The target is a DUF2796 domain-containing protein from an Alphaproteobacteria bacterium.

Target sequence: MALVPAFFASSASAANHEHREHEAHAHGHGTLDIVVEGEMALIELRMPGVNVVGFEHAPKDDADHEAVQRALVPLQDGASVFVLTPKANCVIEQAAADISAVAHEDHHDDGQPGADEHGEPAADSGEEEHSELHATYQFRCGAPERLDRIETHLLEHLHDVEEIDVRVVTPTAQLATELHEGSTVVNLTR

Starting minibinder: MKRYPDTFLEPNPDGTYTVFGYEKDAEEPDFIRTVDTFEEAFELRFELNPESELTRRFYEYLRSR

Co-folded model of the target and the binder:
Amino acid sequence: MALVPAFFASSASAANHEHREHEAHAHGHGTLDIVVEGEMALIELRMPGVNVVGFEHAPKDDADHEAVQRALVPLQDGASVFVLTPKANCVIEQAAADISAVAHEDHHDDGQPGADEHGEPAADSGEEEHSELHATYQFRCGAPERLDRIETHLLEHLHDVEEIDVRVVTPTAQLATELHEGSTVVNLTR
Amino acid sequence: MKRYPDTFLEPNPDGTYTVFGYEKDAEEPDFIRTVDTFEEAFELRFELNPESELTRRFYEYLRSR
Repeated sequence: MALVPAFFASSASAANHEHREHEAHAHGHGTLDIVVEGEMALIELRMPGVNVVGFEHAPKDDADHEAVQRALVPLQDGASVFVLTPKANCVIEQAAADISAVAHEDHHDDGQPGADEHGEPAADSGEEEHSELHATYQFRCGAPERLDRIETHLLEHLHDVEEIDVRVVTPTAQLATELHEGSTVVNLTR
Repeated sequence: MKRYPDTFLEPNPDGTYTVFGYEKDAEEPDFIRTVDTFEEAFELRFELNPESELTRRFYEYLRSR
């Protein structure tokens, strides 16, 4: 049973008569969580794989795997993807970006009656239908009191993004905003 | 302590912090607790969701400084 994300419901309120199981992934929609306190700034990104590699299915052959690597390389260069306020003197300490198959994507194995427990072929690699990007970026800032924004180049590396929901938490503020095509800045202060 | 797959943190005007825990796909929190400091809030978030890499990293950072 796929998750029915509210994002599809809001964007397709006219699709109110349809089940949304084919919309378990909110294509075009991602999240960017940012926490800043003291010298630490941590950024966590989640995106559907289609918005990263340009296809919905899990990688199935050498060409798909190469496409995944080409998409991941720039996203692993965290200091190029996110440029923190220069006067804050921030340096990247760790960056990781991986695309993982959604191995339990329940989008139609036609004729597979749920592969009862006894018949399940132990994570059949041929069953991967969708993927998800998960990336983390850790910065240390020498003058953190000057850190007030992030210039983002994230959207330069993604395809067909409709909206990235941004949540910023600091000791004094919680901020929510969105990135859309053309967005280049995340404010960390009011 | 019960675990929650999603947690959230809100700074309050009085300088305290409210931590929320959500069941999978819930729109309303199942867990709500206010604590006095940002470090305590991340400690609580970590207890609620130790699988969150962001929460774990920040909790560890706050403890180590």

All structures and binding changes here are computed predictions, not measurements.

## Mutant 1: Y17P and L54D

The binder's Tyr17 rests against target Pro171 and hydrogen-bonds to its backbone, while Leu54, in helix 2, contacts target Asp33, Val35, Leu42 and Glu44. Together, the substitutions are predicted to loosen binding greatly. No reliable pose emerges. Proline suits a strand poorly, and aspartate would face acidic neighbours, so either could be responsible.

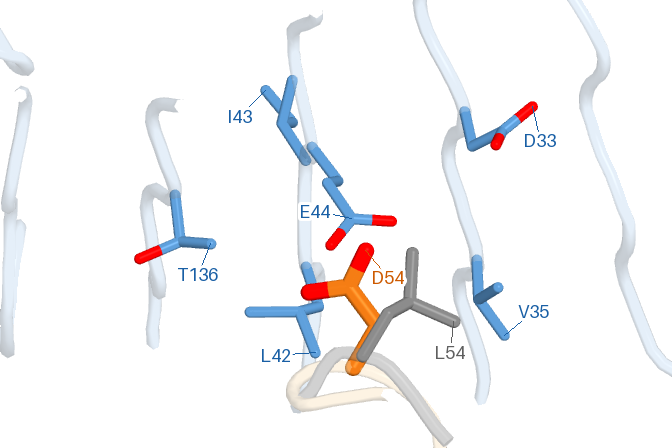
L54D overlaid on the earlier pose near target Asp33, Val35, Leu42 and Glu44, with the old side chain gray, the new one orange and target residues blue. Each close-up shows one of several predicted models, with close polar atoms joined by dashes; only those that persist from model to model count as bonds in the text.

## Mutant 2: K24E and T55I

Neither the binder's loop residue Lys24 nor its helical Thr55 touches the target consistently. The pair makes predicted binding stronger, and this mutant becomes the current lead. Glu24 contacts and hydrogen-bonds to target His22, while Ile55 stays off the interface. Binder Phe8 trades target Arg167 for Ala14 and His17, and binder Tyr22 reaches target His19. The new hydrogen bond may help, but neither substitution is tested alone.

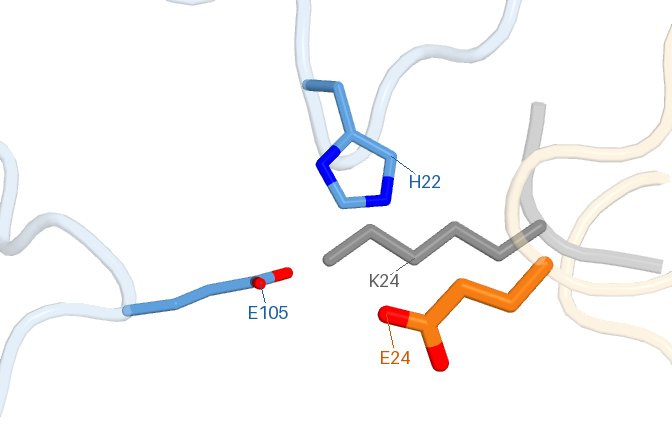
K24E with target His22 and Glu105, the old binder overlaid on the new pose.

## Mutant 3: F8M

Phe8, on the binder's first strand, touches target Ala14, His17 and Gln174. F8M seems to enhance predicted affinity greatly and joins the current lead. The pose shifts: Met8 lies against target Arg167 and Gln174, and binder Tyr22 leaves His19. A flexible side chain may fit beside these long polar residues better than a rigid ring.

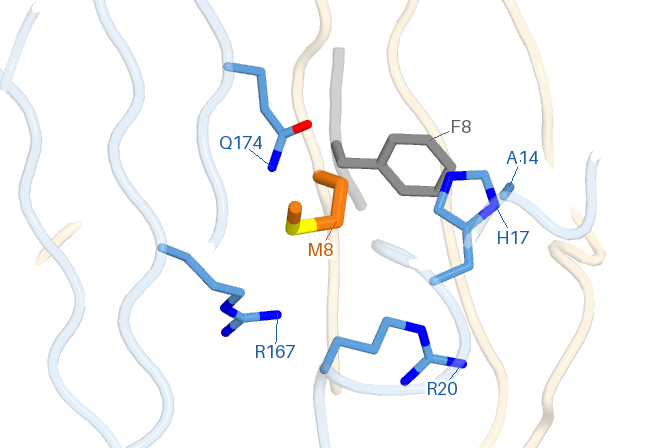
F8M with target Ala14, His17, Arg167 and Gln174.

## Mutant 4: R65N

The binder's C-terminal Arg65 forms a salt bridge with target Glu37. The R65N variant is predicted to bind far less avidly than the current lead. It has no dependable pose, probably because short, neutral asparagine cannot replace the charge pairing.

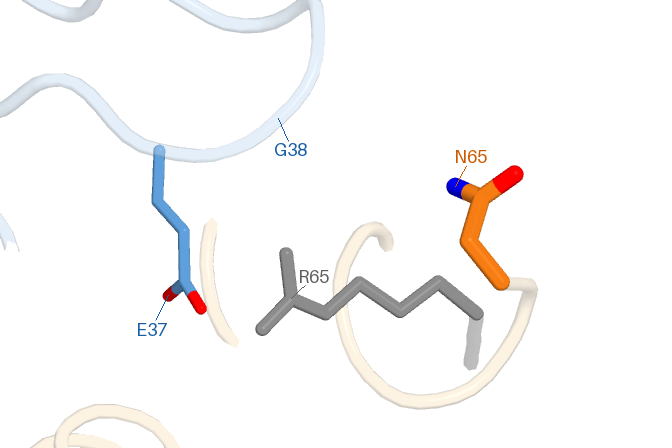
R65N beside target Glu37 and Gly38.

## Mutant 5: Y17E and L54W

Binder Tyr17 holds target Pro171, and Leu54 covers the patch around target Val35 and Leu42. With both replaced, modelled binding is much looser. The placement becomes uncertain. Losing the aromatic ring or crowding the patch could each explain this.

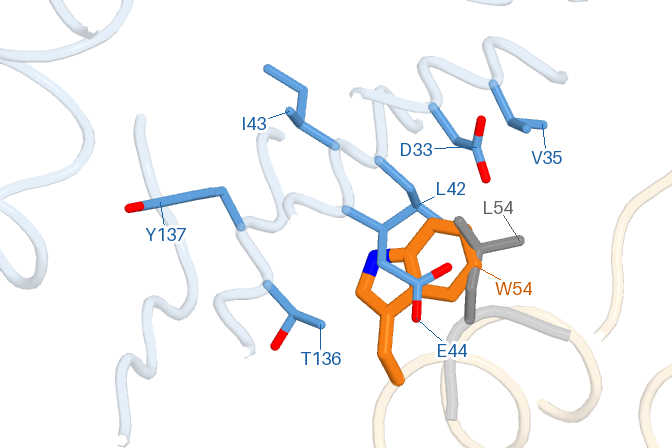
L54W among target Asp33, Val35, Leu42 and Glu44.

## Mutant 6: D6T

In the current lead, Asp6 on strand 1 makes a salt bridge with target Arg167. D6T makes computed binding much weaker. Thr6 has no stable contact, the pose moves and binder Met8 also loses Arg167, although binder Glu53 reaches target Thr136. The charge pair probably anchors this strand.

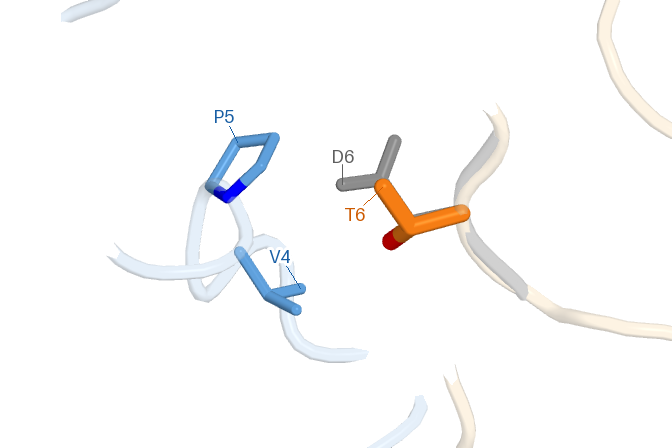
D6T near target Val4 and Pro5, the old binder overlaid on the new pose.

## Mutant 7: Y17L

Here the binder's Tyr17, the strand 2 partner of target Pro171, changes alone. Y17L seems to diminish predicted affinity sharply. No convincing pose remains. Leucine is hydrophobic but lacks both the ring and the hydroxyl, which suggests that greasiness is not enough.

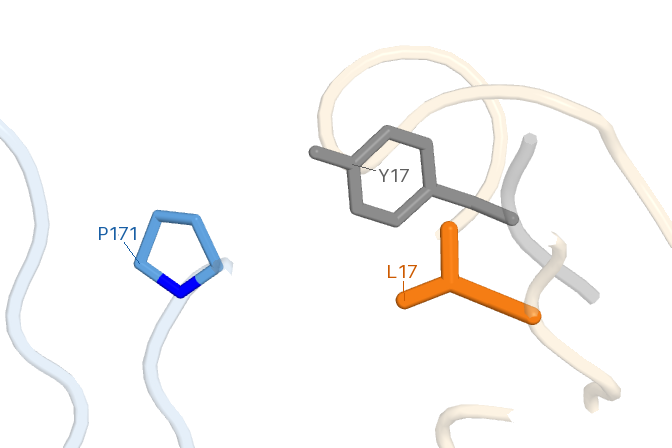
Y17L next to target Pro171.

## Mutant 8: Y22P

Tyr22, also on the binder's second strand, has no lasting target contact in the current lead. The Y22P variant is expected to bind far less avidly. The complex cannot be placed reliably. Interface contacts don't explain this, but proline lacks a backbone NH and may disrupt the binder's sheet.

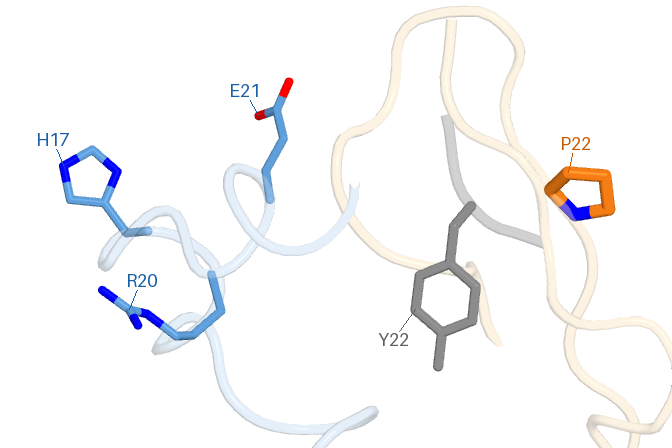
Y22P near target His17, Arg20 and Glu21.

## Mutant 9: F58M

Phe58, in the binder's second helix, sits on target Val35, Val36, Glu37, Met40 and Leu42. With F58M the binder is predicted to hold the target more tightly, so it becomes the current lead. Met58 keeps these contacts except Val36, and binder Tyr61 loses its hydrogen bond to the Glu37 backbone. The contacts don't account for the gain, though methionine may mould to the surface more easily.

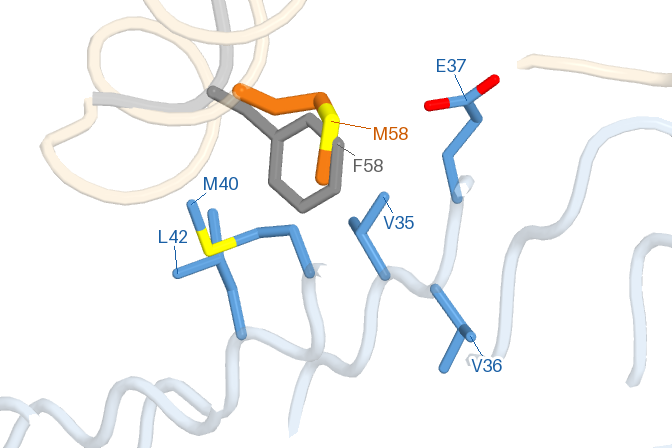
F58M against target Val35, Val36, Glu37, Met40 and Leu42.

## Mutant 10: L54T and R65I

Binder Leu54 sits on target Val35 and Leu42, and Arg65 pairs with target Glu37. These substitutions make predicted binding much weaker. There is no trustworthy pose. As with R65N, losing the charge might suffice, so threonine's own effect is unknown.

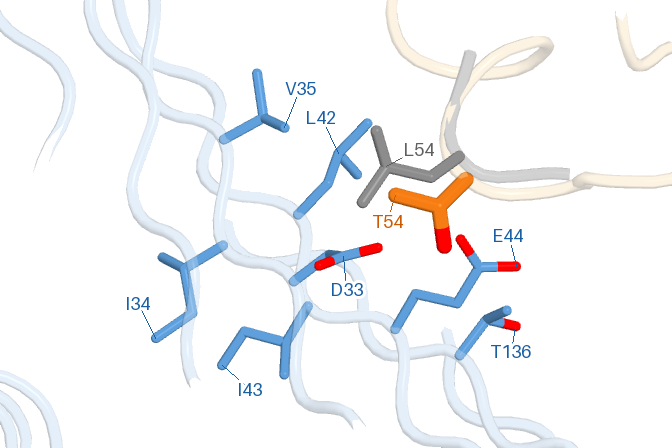
L54T among target Asp33, Val35, Leu42 and Glu44.

## Mutant 11: F38I

Phe38, in the binder's first helix, spans target Glu37, Val169, Thr170 and Pro171. F38I seems to reduce modelled affinity greatly. Ile38 reaches only Glu37. Binder Pro11 also loses target Pro171 and Thr172, and Tyr17 loses its hydrogen bond, suggesting that the large ring helps seat the binder against this loop.

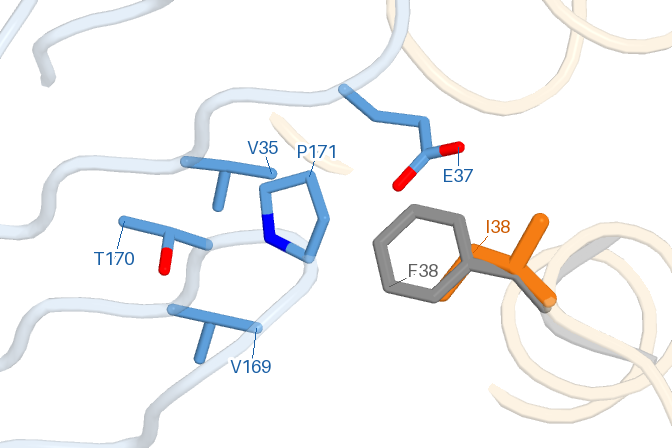
F38I with target Glu37, Val169, Thr170 and Pro171.

## Mutant 12: E10N and P11Y

On the binder's first strand, Glu10 touches target Gln174, and Pro11 lies along target Pro171, Thr172, Ala173 and Gln174. The double variant is predicted to bind much less avidly than the current lead. Asn10 contacts target His17 instead, while Tyr11 keeps only the Pro171 to Ala173 stretch. Both positions release Gln174, a plausible cause that cannot be pinned on either.

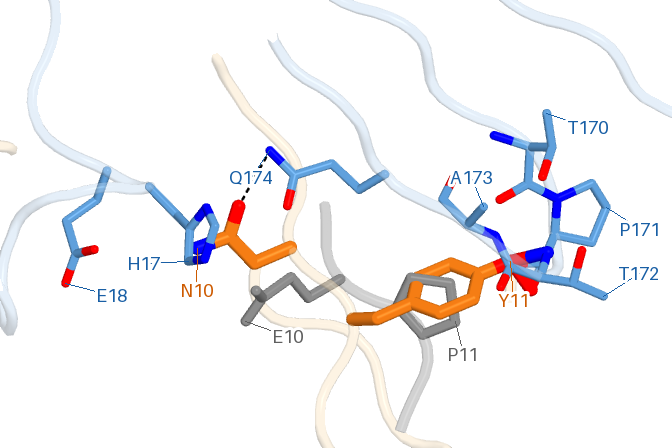
E10N and P11Y with target His17 and Thr170 through Gln174.

## Mutant 13: F42Q

Phe42, in the binder's first helix, leans on target Val35. With F42Q, computed binding is looser. Gln42 only grazes the valine, and a polar amide is probably a poor cover for that nonpolar side chain.

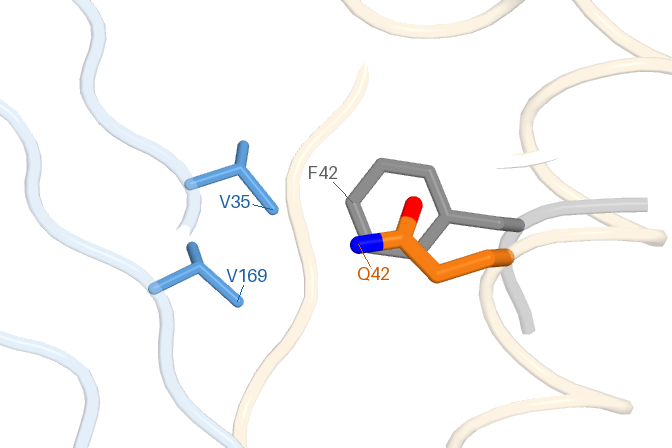
F42Q near target Val35 and Val169.

## Mutant 14: L54D

Binder Leu54, which meets target Val35 and Leu42 beside Asp33 and Glu44, now changes alone. L54D makes predicted binding far weaker. No credible pose is found. Aspartate likely gives up the hydrophobic contact while repelling the neighbouring acids.

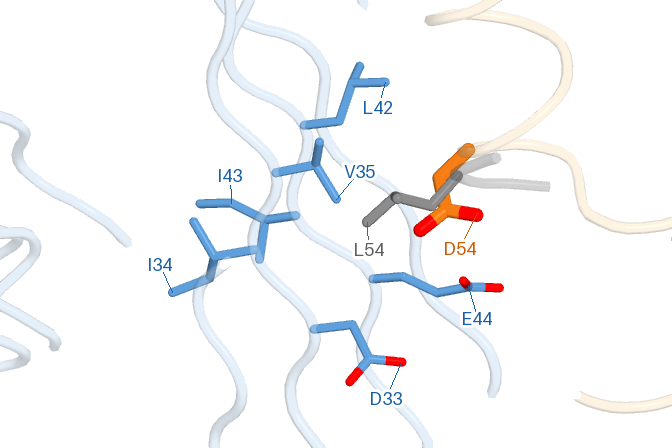
L54D facing target Asp33, Val35, Leu42 and Glu44.

## Mutant 15: L9I

Leu9, on the binder's first strand, contacts target Val169. L9I seems to leave predicted affinity essentially intact, and the current lead stays. The pose shifts, but Ile9 still meets Val169, so either aliphatic shape appears to serve.

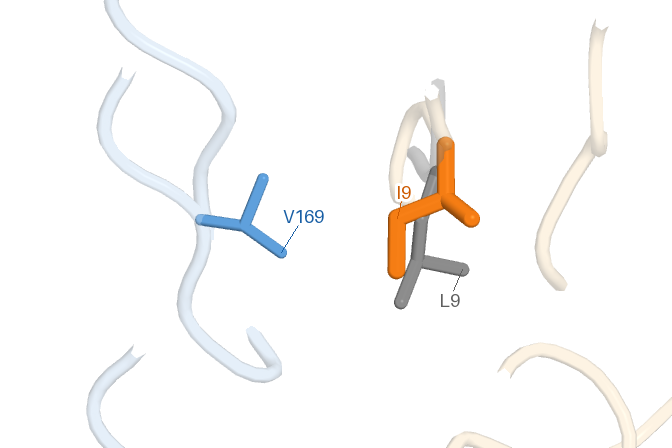
L9I beside target Val169.

## Mutant 16: L54W

This substitution alone replaces the binder's leucine over target Asp33, Val35, Leu42 and Glu44. The L54W variant is expected to bind less avidly than the current lead. Trp54 adds contacts with target Ile34 and Ile43 and a hydrogen bond to the Leu42 backbone. However, binder Arg57 loses Leu42, and Phe38 swaps Val169 for Val35. The extra bulk may displace neighbouring contacts, costing more than it adds.

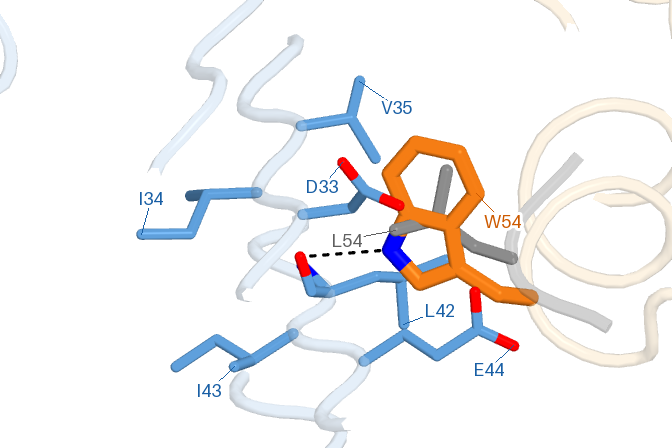
L54W against target Asp33, Ile34, Val35, Leu42, Ile43 and Glu44.

## Mutant 17: F38W

Binder Phe38 bridges target Glu37 and the Val169 to Pro171 stretch. With F38W, predicted binding is about the same, so the current lead is unchanged. Trp38 keeps those contacts and adds target Val35. Given the isoleucine result, a large aromatic side chain appears to be what matters.

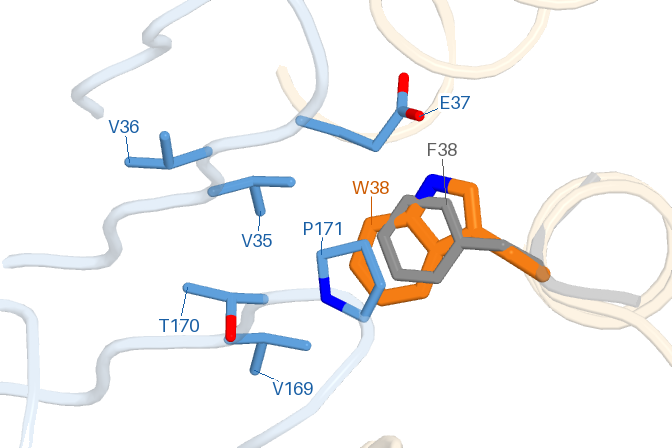
F38W with target Val35, Glu37, Val169, Thr170 and Pro171.

## What the target wants

The best design carries F8M, K24E, T55I and F58M, and is predicted to bind far better than the start, with a confidently modelled interface.

Final sequence: MKRYPDTMLEPNPDGTYTVFGYEEDAEEPDFIRTVDTFEEAFELRFELNPESELIRRMYEYLRSR

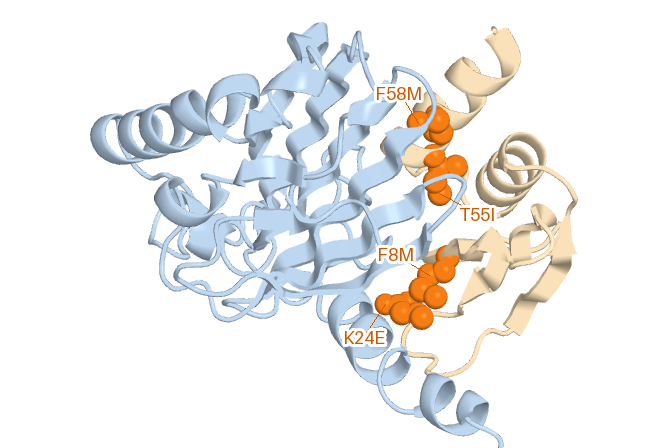
The final complex, with the target pale blue, the binder pale orange and side chains that differ from the start as orange spheres.

The predictions favor nonpolar cover for the target's Val35, Met40 and Leu42, supplied by binder Phe42, Leu54 and Met58. Around target Val169 to Gln174, they favor tyrosine at binder position 17, phenylalanine or tryptophan at 38, and leucine or isoleucine at 9, with Glu10 and Pro11 retained. They also favor keeping the salt bridges from binder Asp6 to target Arg167 and from binder Arg65 to target Glu37. Binder Arg57 and Tyr61, never varied, add hydrogen bonds, the former to target Gln94 and Gln138 and the latter to the Glu39 backbone.

Methionine is preferred to phenylalanine at binder positions 8 and 58, although neither Met8 nor Glu24 keeps a steady target contact in the final model. The predictions argue against aspartate or tryptophan at 54, glutamine at 42, aliphatic replacements at 17 or 38, proline in strand 2, and removing the charge from either salt bridge.